Scientist: The target is a cellulose binding domain-containing protein from Myxococcota.

Target sequence: MRAAPRARRRPLLALLGAALVFACRGEGEVLELAGGEPGDGRCGLVVVDASEGLAVARVLTSDWVSGSCYELTLTNTGAARAAWWVQLATDAVTVDRWNHAATDLGGGLFEWRGIVASNNVELEPQGTAVVGTCLEC

Starting minibinder sequence: NLAEMLRELIARRLREIEEREERREEQRQRRREMAPLLAKGGRTPESREAIRENRRMQLQGALDMMMIKAHVVIIAIFLVIIEYLD

The predicted pose of the binder on its target:
């Protein structure tokens, strides 16, 4: 009797281990904040945080003696349609922006969100958006 | 007994959720304090270290969430198995 219950529990523990692996894959996927090389433009722009499930790729698109332009490619890696936000740090002055709204949080910290005009307030699973800014410093 | 164990496990999960929310608030405050250094965009050794610290904090937050989710799933599975065997 004791041996039979213990033998039955070994396969259950193996199934629990498999369920844990699958659950961690499906729910515990690690969000990796993808920012470009810090300081690669004359005016710096650093991605410092983002909403859960958002992969962020920052690309320097223009750079000159007094300014820099960047684009962020945003991907919803989560399983559900979701609104996104990104927090960024810069000591430069924003002179242009596209496809997002920015809120000044103080101390050089800004929060970007999607806008209705760009149809990017929410992203579908694996959906992407491209947003950008130009800075002067 | 079993009901008391279930209530205790639930209470632990609620406390972990509250602790996670406190850690999130501390991380937000630290980002606000680091923002002037982060804003320099890696141009000084100090700002590069601040950027690395910010990335470490983000990774720790993601790992903490993954651990909470794993604990919830494991406990739920154990509770179902225990009740099935009873």
């Amino acid at each position: 009797m004791r041996a039979a219950p213990r033998a039955r529990r070994r396969p259950l523990l193996a199934l629990l281990g498999a369920a844990l692996v699958f659950a961690c894959r499906g729910e515990g996927e690690v969000l990796e904040l993808a920012g470009g090389e810090p300081g690669d433009g004359r005016c710096g722009l650093v991605v410092v945080d983002a909403s859960e499930g958002l992969a962020v790729a920052r690309v320097l698109t223009s750079d000159w003696v007094s300014g820099s332009c960047y684009e962020l490619t945003l991907t919803n890696t989560g399983a559900a349609r979701a609104a996104w936000w990104v927090q960024l740090a810069t000591d430069a002055v924003t002179v242009d922006r596209w496809n997002h709204a920015a809120t000044d949080l103080g101390g050089g910290l800004f929060e970007w969100r999607g806008i209705v005009a760009s149809n990017n307030v929410e992203l579908e699973p694996q959906g992407t958006a491209v947003v950008g800014t130009c800075l002067e410093c | 007994n079993l009901a008391e164990m279930l209530r205790e496990l639930i209470a632990r999960r609620l406390r972990e959720i509250e602790e996670r929310e406190e850690r999130r608030e501390e991380q937000r405050q630290r980002r606000r304090e680091m923002a002037p250094l982060l804003a320099k965009g890696g141009r000084t050794p100090e700002s590069r270290e601040a950027i690395r610290e910010n990335r470490r904090m983000q990774l720790q937050g993601a790992l903490d969430m993954m651990m909470i989710k794993a604990h919830v799933v494991i406990i739920a599975i154990f509770l179902v198995i225990i009740e099935y065997l009873d």

All structures and outcomes here are computed predictions, not laboratory measurements.

The first variant puts asparagine in place of the binder's Leu38, lysine in place of Ala39 and lysine in place of Met65. Leu38 rests on the target's Val48, Ala39 nestles against its Ala89, Thr90 and Asp91, and Met65 has no steady partner. Is binding predicted to strengthen?

Colleague: No, predicted binding gets much weaker, with no reliable placement on the target. Polar side chains may disrupt the close packing, but no single edit can be blamed.

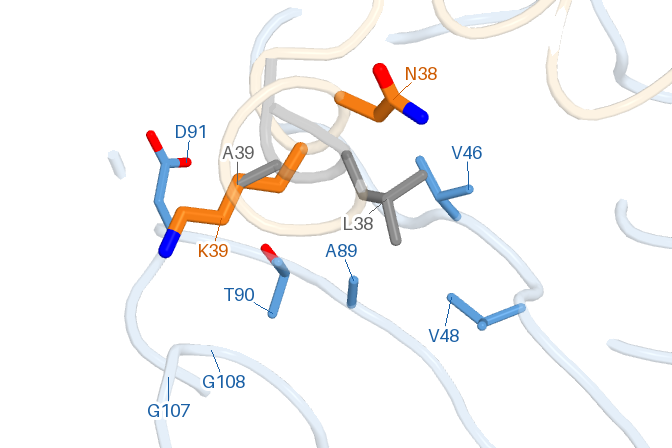
Lysine at binder position 39 and asparagine at 38 near the target's Val48, Ala89 and Asp91, with old side chains gray, new ones orange and target residues blue. Each close-up shows one of several predicted models, with close polar atoms joined by dashes; the text goes by what most predictions agree on, which may be fewer bonds.

Scientist: Take tryptophan in place of Arg43, a binder loop residue that grazes the target's Arg42, Cys43, Gly44 and Asp91. What is the predicted consequence?

Colleague: Greatly reduced binding, and no dependable pose. A rigid ring may fit poorly where a flexible, positive chain sat near an acid.

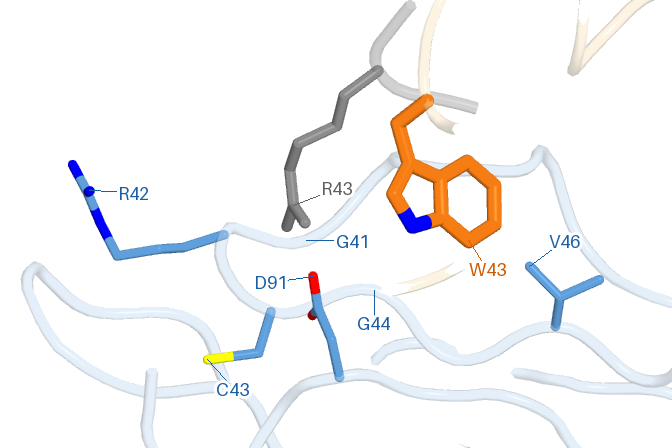
Tryptophan in place of Arg43, near the target's Arg42 and Asp91.

Scientist: Ala62, in the binder's second helix, just brushes the target's Leu31. Does arginine in its place compromise recognition?

Colleague: No, predicted recognition improves, making this the best design so far. Arginine hydrogen-bonds to the backbone of the target's Glu29 and lies against its Val30, while the binder's Val73 gains contact with the target's Ala19. Longer reach may help in this setting.

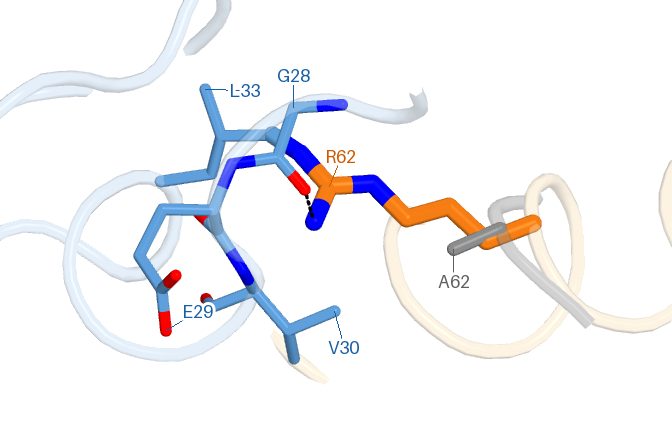
Arginine in place of Ala62, near the target's Glu29 and Val30.

Scientist: Does asparagine in place of Pro36 strengthen the hold? That proline, in the binder's first helix, skims the target's Gly107.

Colleague: No, modelled binding is far weaker, with no trustworthy pose. So light a contact hardly explains that; proline may instead shape the helix near its end.

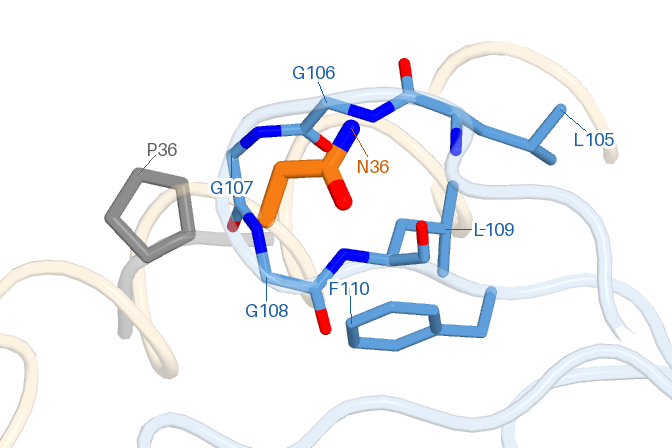
Asparagine in place of Pro36, near the target's Gly107 and Leu109.

Scientist: Arg55, in the binder's second helix, hydrogen-bonds to the backbone of the target's Gly36. Summarise the effect of proline in its place.

Colleague: Sharply reduced predicted binding, without a settled placement. Proline cannot donate that bond and probably distorts the helix too.

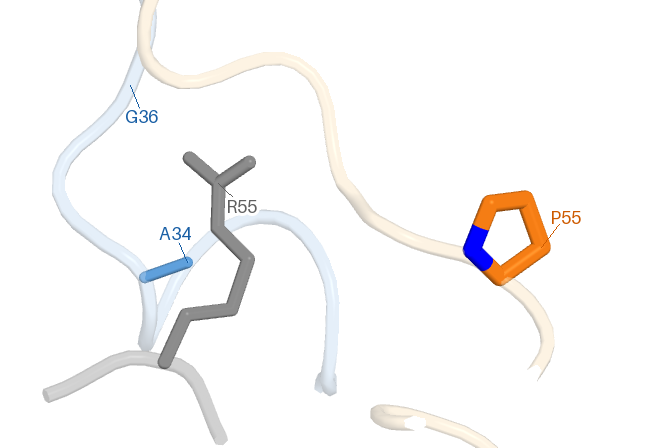
Proline in place of Arg55, near the target's Ala34 and Gly36.

Scientist: The binder's loop residue Gly41 makes a backbone hydrogen bond with the target's Gly39. Does serine in its place compromise recognition?

Colleague: Yes, severely in the prediction, which finds no reliable pose. The turn may need backbone angles, or a close approach, that only glycine easily allows.

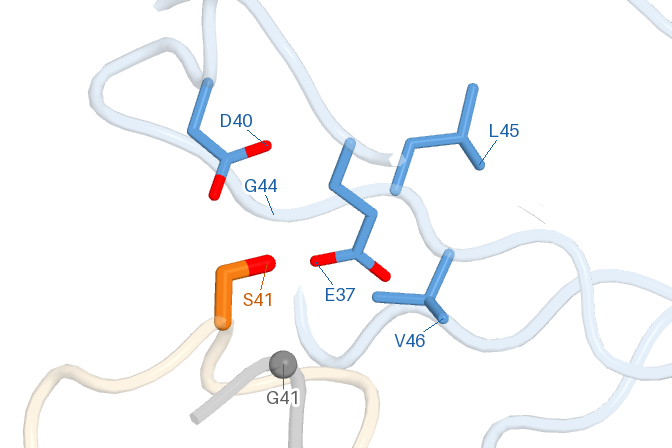
Serine in place of Gly41, near the target's Glu37, Asp40 and Gly44.

Scientist: Does glutamate in place of the binder's Leu38, which leans on the target's Val48, strengthen binding?

Colleague: No, computed binding falls steeply and the placement becomes uncertain. Burying a charge against valine is probably costly. Like the asparagine variant, this suggests a need for a nonpolar side chain.

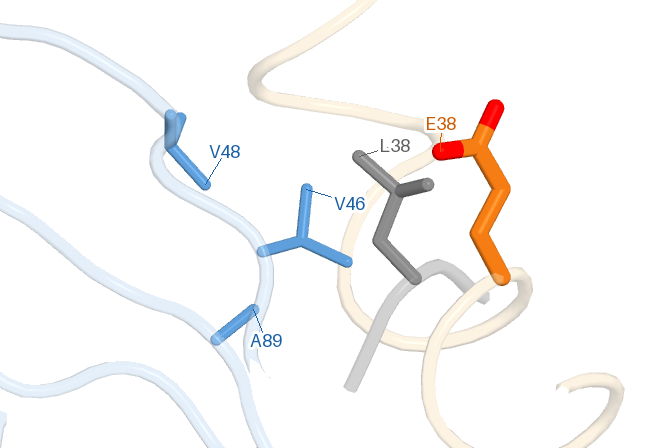
Glutamate in place of Leu38, near the target's Val46, Val48 and Ala89.

Scientist: Consider leucine in place of the binder's Arg43, proline in place of Val72 and phenylalanine in place of Ala76. Arg43 now forms a salt bridge with the target's Asp91, Val72 grazes its Ala19, and Ala76 rests on its Leu16. What follows?

Colleague: Much reduced predicted binding, with no convincing pose. The missing charge, a proline within the second helix or the added bulk could each contribute.

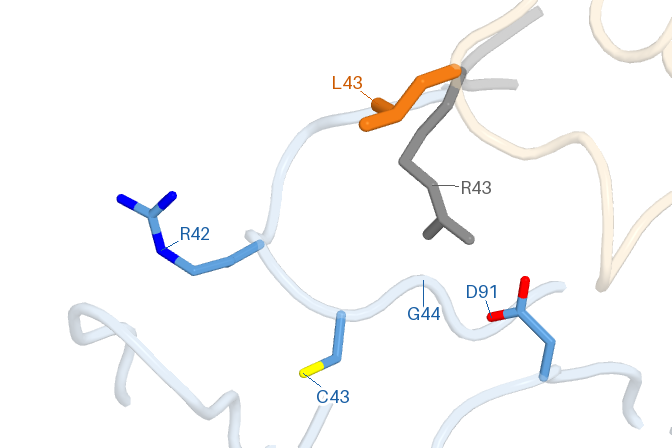
Leucine in place of Arg43, near the target's Arg42 and Asp91.

Scientist: Another variant has valine in place of the binder's Ile51, phenylalanine in place of Lys69 and aspartate in place of Glu83. Ile51 contacts the target's Pro38 and Val46. Lys69 lies along its Phe22 and Ala23, bonds to its Arg25 backbone and pairs with its Glu27. Glu83 pairs with its Arg8 and touches its Leu12. Is recognition compromised?

Colleague: Yes, predicted recognition is worse, and the pose shifts. On the target, valine only grazes Val46, phenylalanine keeps just Ala23, and aspartate keeps just Leu12. Lost packing and salt bridges probably outweigh the contacts that form elsewhere, though the edits cannot be separated.

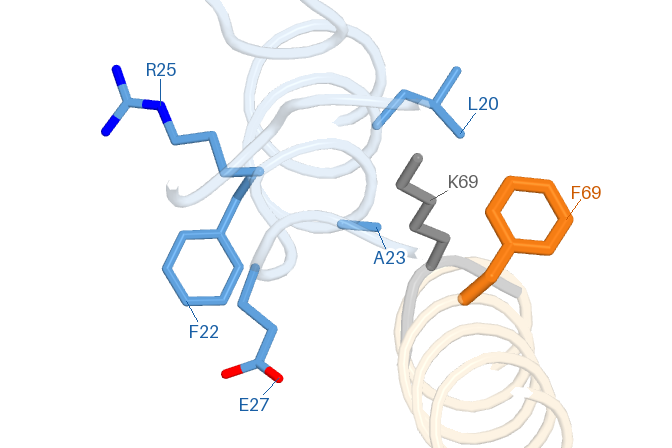
Phenylalanine in place of Lys69, near the target's Phe22, Ala23 and Glu27.

Scientist: Take histidine in place of the binder's Arg31, tyrosine in place of Lys40 and tryptophan in place of Tyr84. Arg31 lies against the target's Val48 and pairs with its Asp49, Lys40 pairs with its Asp91, and Tyr84 brushes its Arg9. Does the hold strengthen?

Colleague: No, it is predicted to be far weaker, with no dependable placement. Removing positive charges that face target aspartates is a plausible cause, but no edit is isolated.

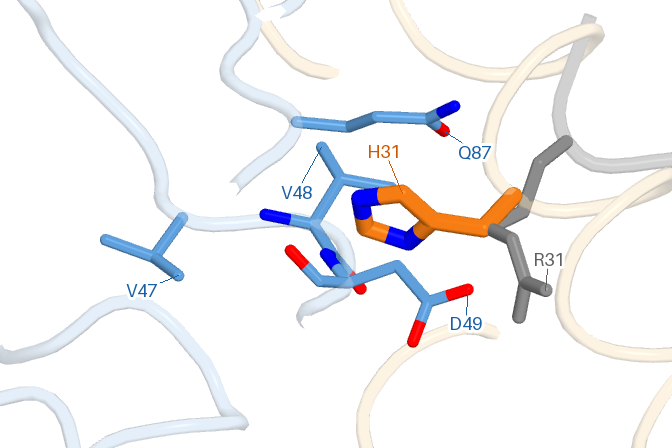
Histidine in place of Arg31, near the target's Val48 and Asp49.

Scientist: The binder's Ala39 sits against the target's Ala89, Thr90 and Asp91, sharing a backbone hydrogen bond with the last. Summarise the effect of phenylalanine in its place.

Colleague: Heavily reduced modelled binding, and no credible pose. The ring probably lacks room where the backbones meet.

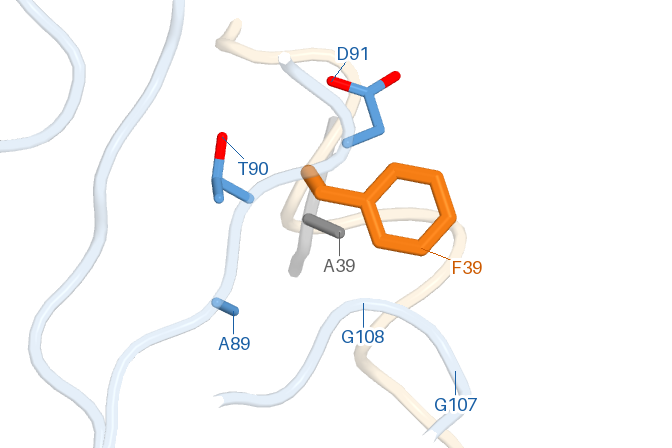
Phenylalanine in place of Ala39, near the target's Ala89, Thr90 and Asp91.

Scientist: Leu63, in the binder's second helix, makes no lasting target contact. Does tyrosine in its place compromise recognition?

Colleague: No, predicted recognition is essentially unaffected. Tyrosine finds no partner either, which may explain the tolerance, though the binder's Val73 leaves the target's Ala19. Leucine stays.

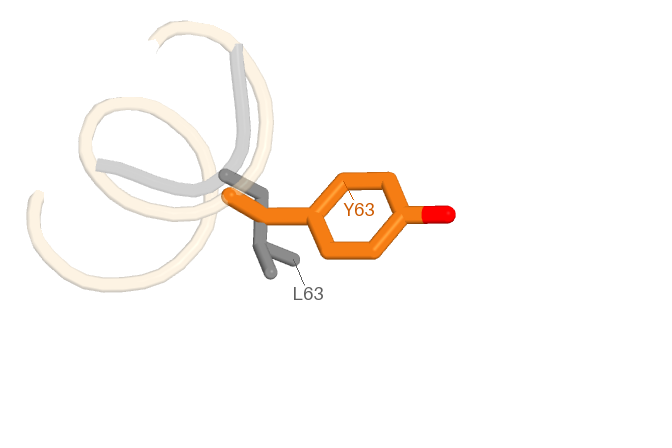
Tyrosine in place of Leu63, with no target residue close enough to draw.

Scientist: Arg13, in the binder's first helix, also lacks a steady partner. Does leucine in its place strengthen binding?

Colleague: Yes, predicted binding strengthens, and this becomes the best design so far. Leucine stays off the target, but the binder's Arg20 gains a salt bridge with the target's Glu52, while the binder's Val73 loses the target's Ala19. The benefit seems indirect, perhaps through the helix itself.

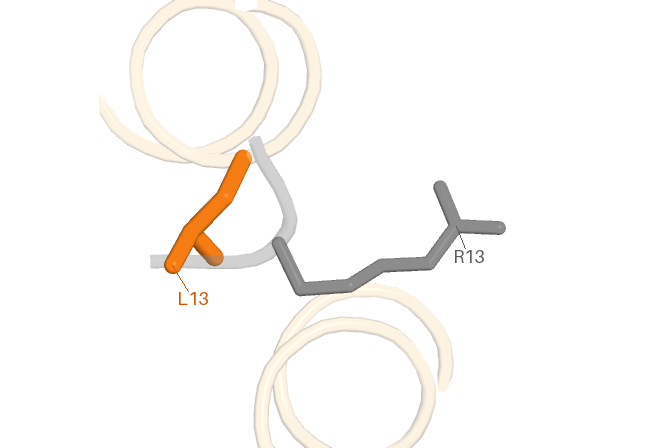
Leucine in place of Arg13, with no target residue close enough to draw.

Scientist: What comes of leucine in place of the binder's Ala39, with its packing on the target's Ala89 to Asp91 and its backbone bond?

Colleague: Greatly reduced predicted binding. Leucine reaches the target's Gly44, Leu45 and Val46 and keeps its Ala89 and Thr90, but the bond to its Asp91 disappears. Contacts gained elsewhere do not compensate. As with lysine and phenylalanine, bulk probably holds the backbones apart.

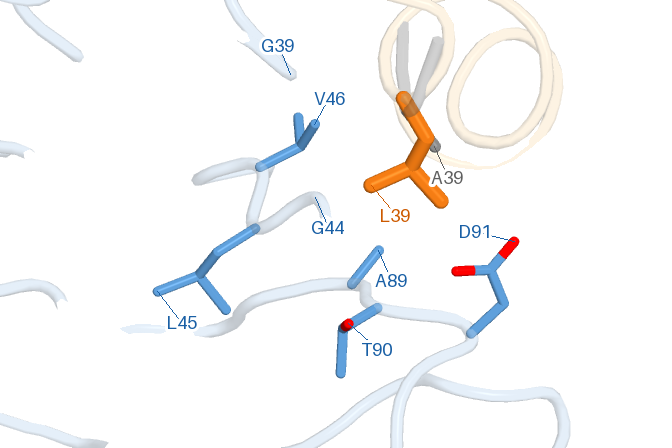
Leucine in place of Ala39, near the target's Val46, Thr90 and Asp91.

Scientist: Glu21, in the binder's first helix, has no regular target contact. Does methionine in its place compromise recognition?

Colleague: No, modelled recognition improves, so methionine joins the best design so far. It has no steady contact, but the binder's Arg24 and Arg28 gain salt bridges with the target's Glu29 and Asp49, respectively. The binder's Arg20 loses its bridge and Arg31 some packing. Removing a nearby acid may free arginines to pair with the target.

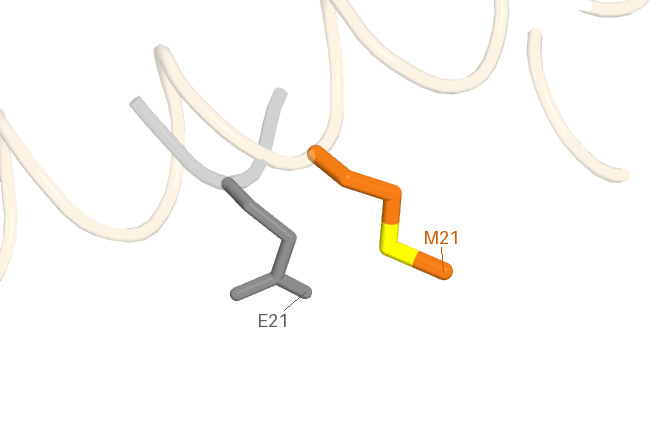
Methionine in place of Glu21, with no target residue close enough to draw.

Scientist: Consider threonine in place of the binder's Lys69, glutamine in place of Glu83 and glutamate in place of Asp86. Lys69 still engages the target's Phe22, Ala23, Arg25 and Glu27, Glu83 its Arg8 and Leu12, and Asp86 grazes its Arg8. Does binding strengthen?

Colleague: No, predicted binding stays roughly level, and the edits are not kept. Threonine retains the target's Phe22 and Ala23, glutamine retains its Leu12, and glutamate has no steady partner. The salt bridges vanish, suggesting they are dispensable while this packing survives.

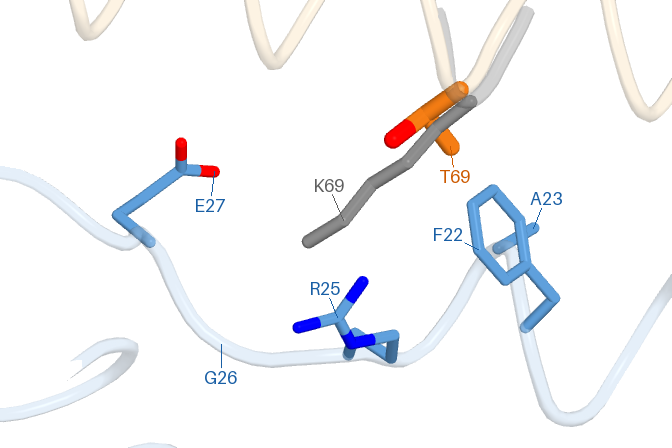
Threonine in place of Lys69, near the target's Phe22, Ala23 and Glu27.

Scientist: Take glutamate in place of the binder's Arg12, lysine in place of Arg43 and alanine in place of Arg62. Arg12 has no steady contact, Arg43 pairs with the target's Asp91, and Arg62 lies against its Glu27, Glu29 and Leu31. What is the consequence?

Colleague: Enhanced predicted binding, and all are carried forward. Glutamate stays off the target, lysine just brushes its Arg42 and Cys137, and alanine grazes its Glu29. These sparser contacts do not explain the gain, and no single edit can take credit. Arg62's earlier advantage may depend on context.

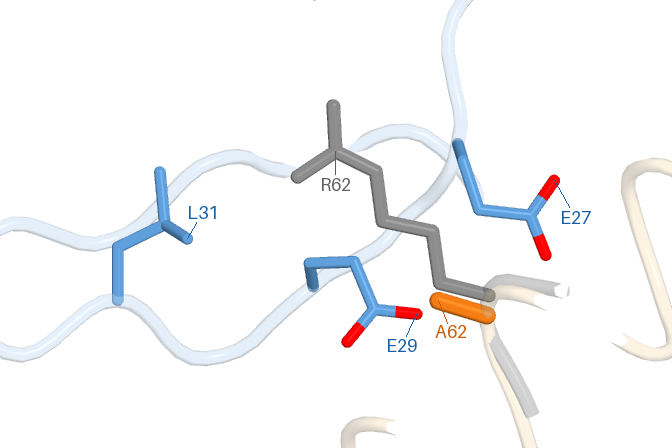
Alanine in place of Arg62, near the target's Glu27, Glu29 and Leu31.

Scientist: Does glutamine in place of the binder's restored Ala62, which skims the target's Glu29, compromise recognition?

Colleague: No, computed recognition is about the same, so alanine stays. Glutamine bonds to the backbone of the target's Glu29, as arginine once did, and the binder's Val72 settles on the target's Ala19. That hydrogen bond alone apparently adds little.

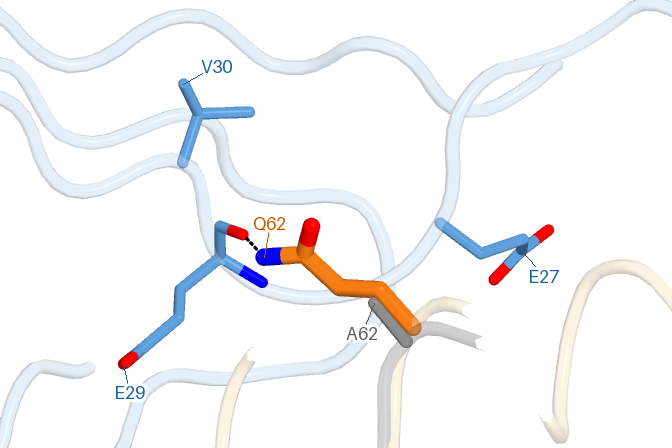
Glutamine in place of Ala62, near the target's Glu29 and Val30.

Scientist: Asn54, in the binder's second helix, hydrogen-bonds to the backbone of the target's Val47. Does glutamate in its place strengthen the hold?

Colleague: No, predicted binding is much weaker, with no reliable pose. Glutamate lacks asparagine's hydrogen-bond donor and probably pushes a charge against a valine-rich strand.

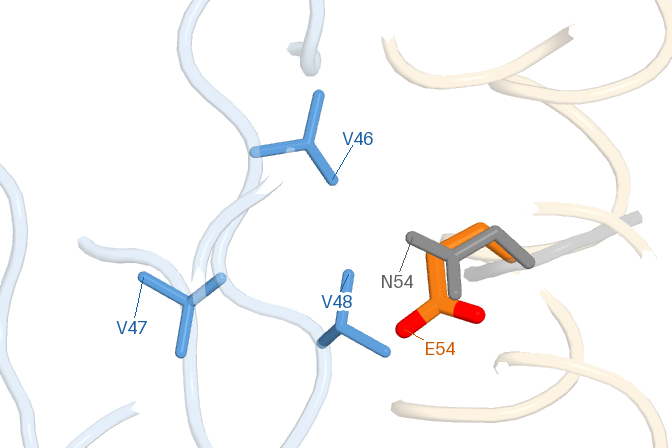
Glutamate in place of Asn54, near the target's Val46, Val47 and Val48.

Scientist: Which design comes out best overall?

Colleague: The one with Glu12, Leu13, Met21 and Lys43, and alanine back at position 62. It is predicted to bind far better than the start, with a confidently modelled interface.

Final sequence: NLAEMLRELIAELLREIEERMERREEQRQRRREMAPLLAKGGKTPESREAIRENRRMQLQGALDMMMIKAHVVIIAIFLVIIEYLD

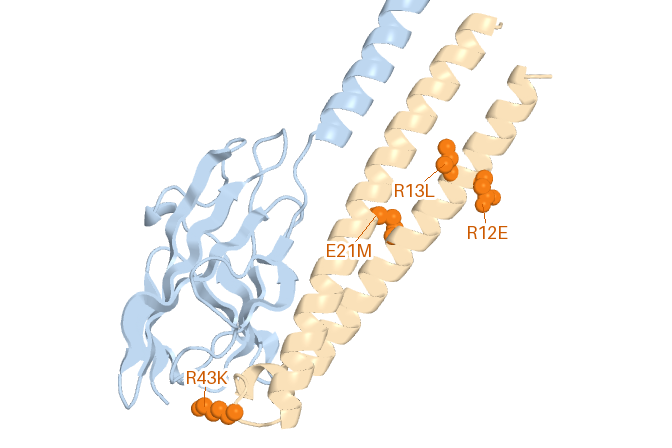
The final complex, with the target pale blue, the binder pale orange and side chains that differ from the start as orange spheres.

Scientist: What does this target want from a binder?

Colleague: The predictions favor a close fit against its strands. That means a small Ala39 by the target's Ala89 to Asp91, nonpolar Leu38 and Ile51 on its Val46, and neutral amides, Asn54 and Gln58, bonding to its backbone around Val47 and Val48. The binder's arginines at 24, 28, 31 and 32 complement the target's Asp49 and Glu52.

Further along, the binder's positions 69, 72 and 83 rest against the target's helical Phe22, Ala23 and Leu12, where packing seems to matter more than charge. Around the binder's turn, the predictions favor Pro36, Gly41 and a flexible, positive residue at 43, and away from the interface, nonpolar residues at 13 and 21. They disfavor bulk at 39, acids at 38 or 54, and proline within the second helix.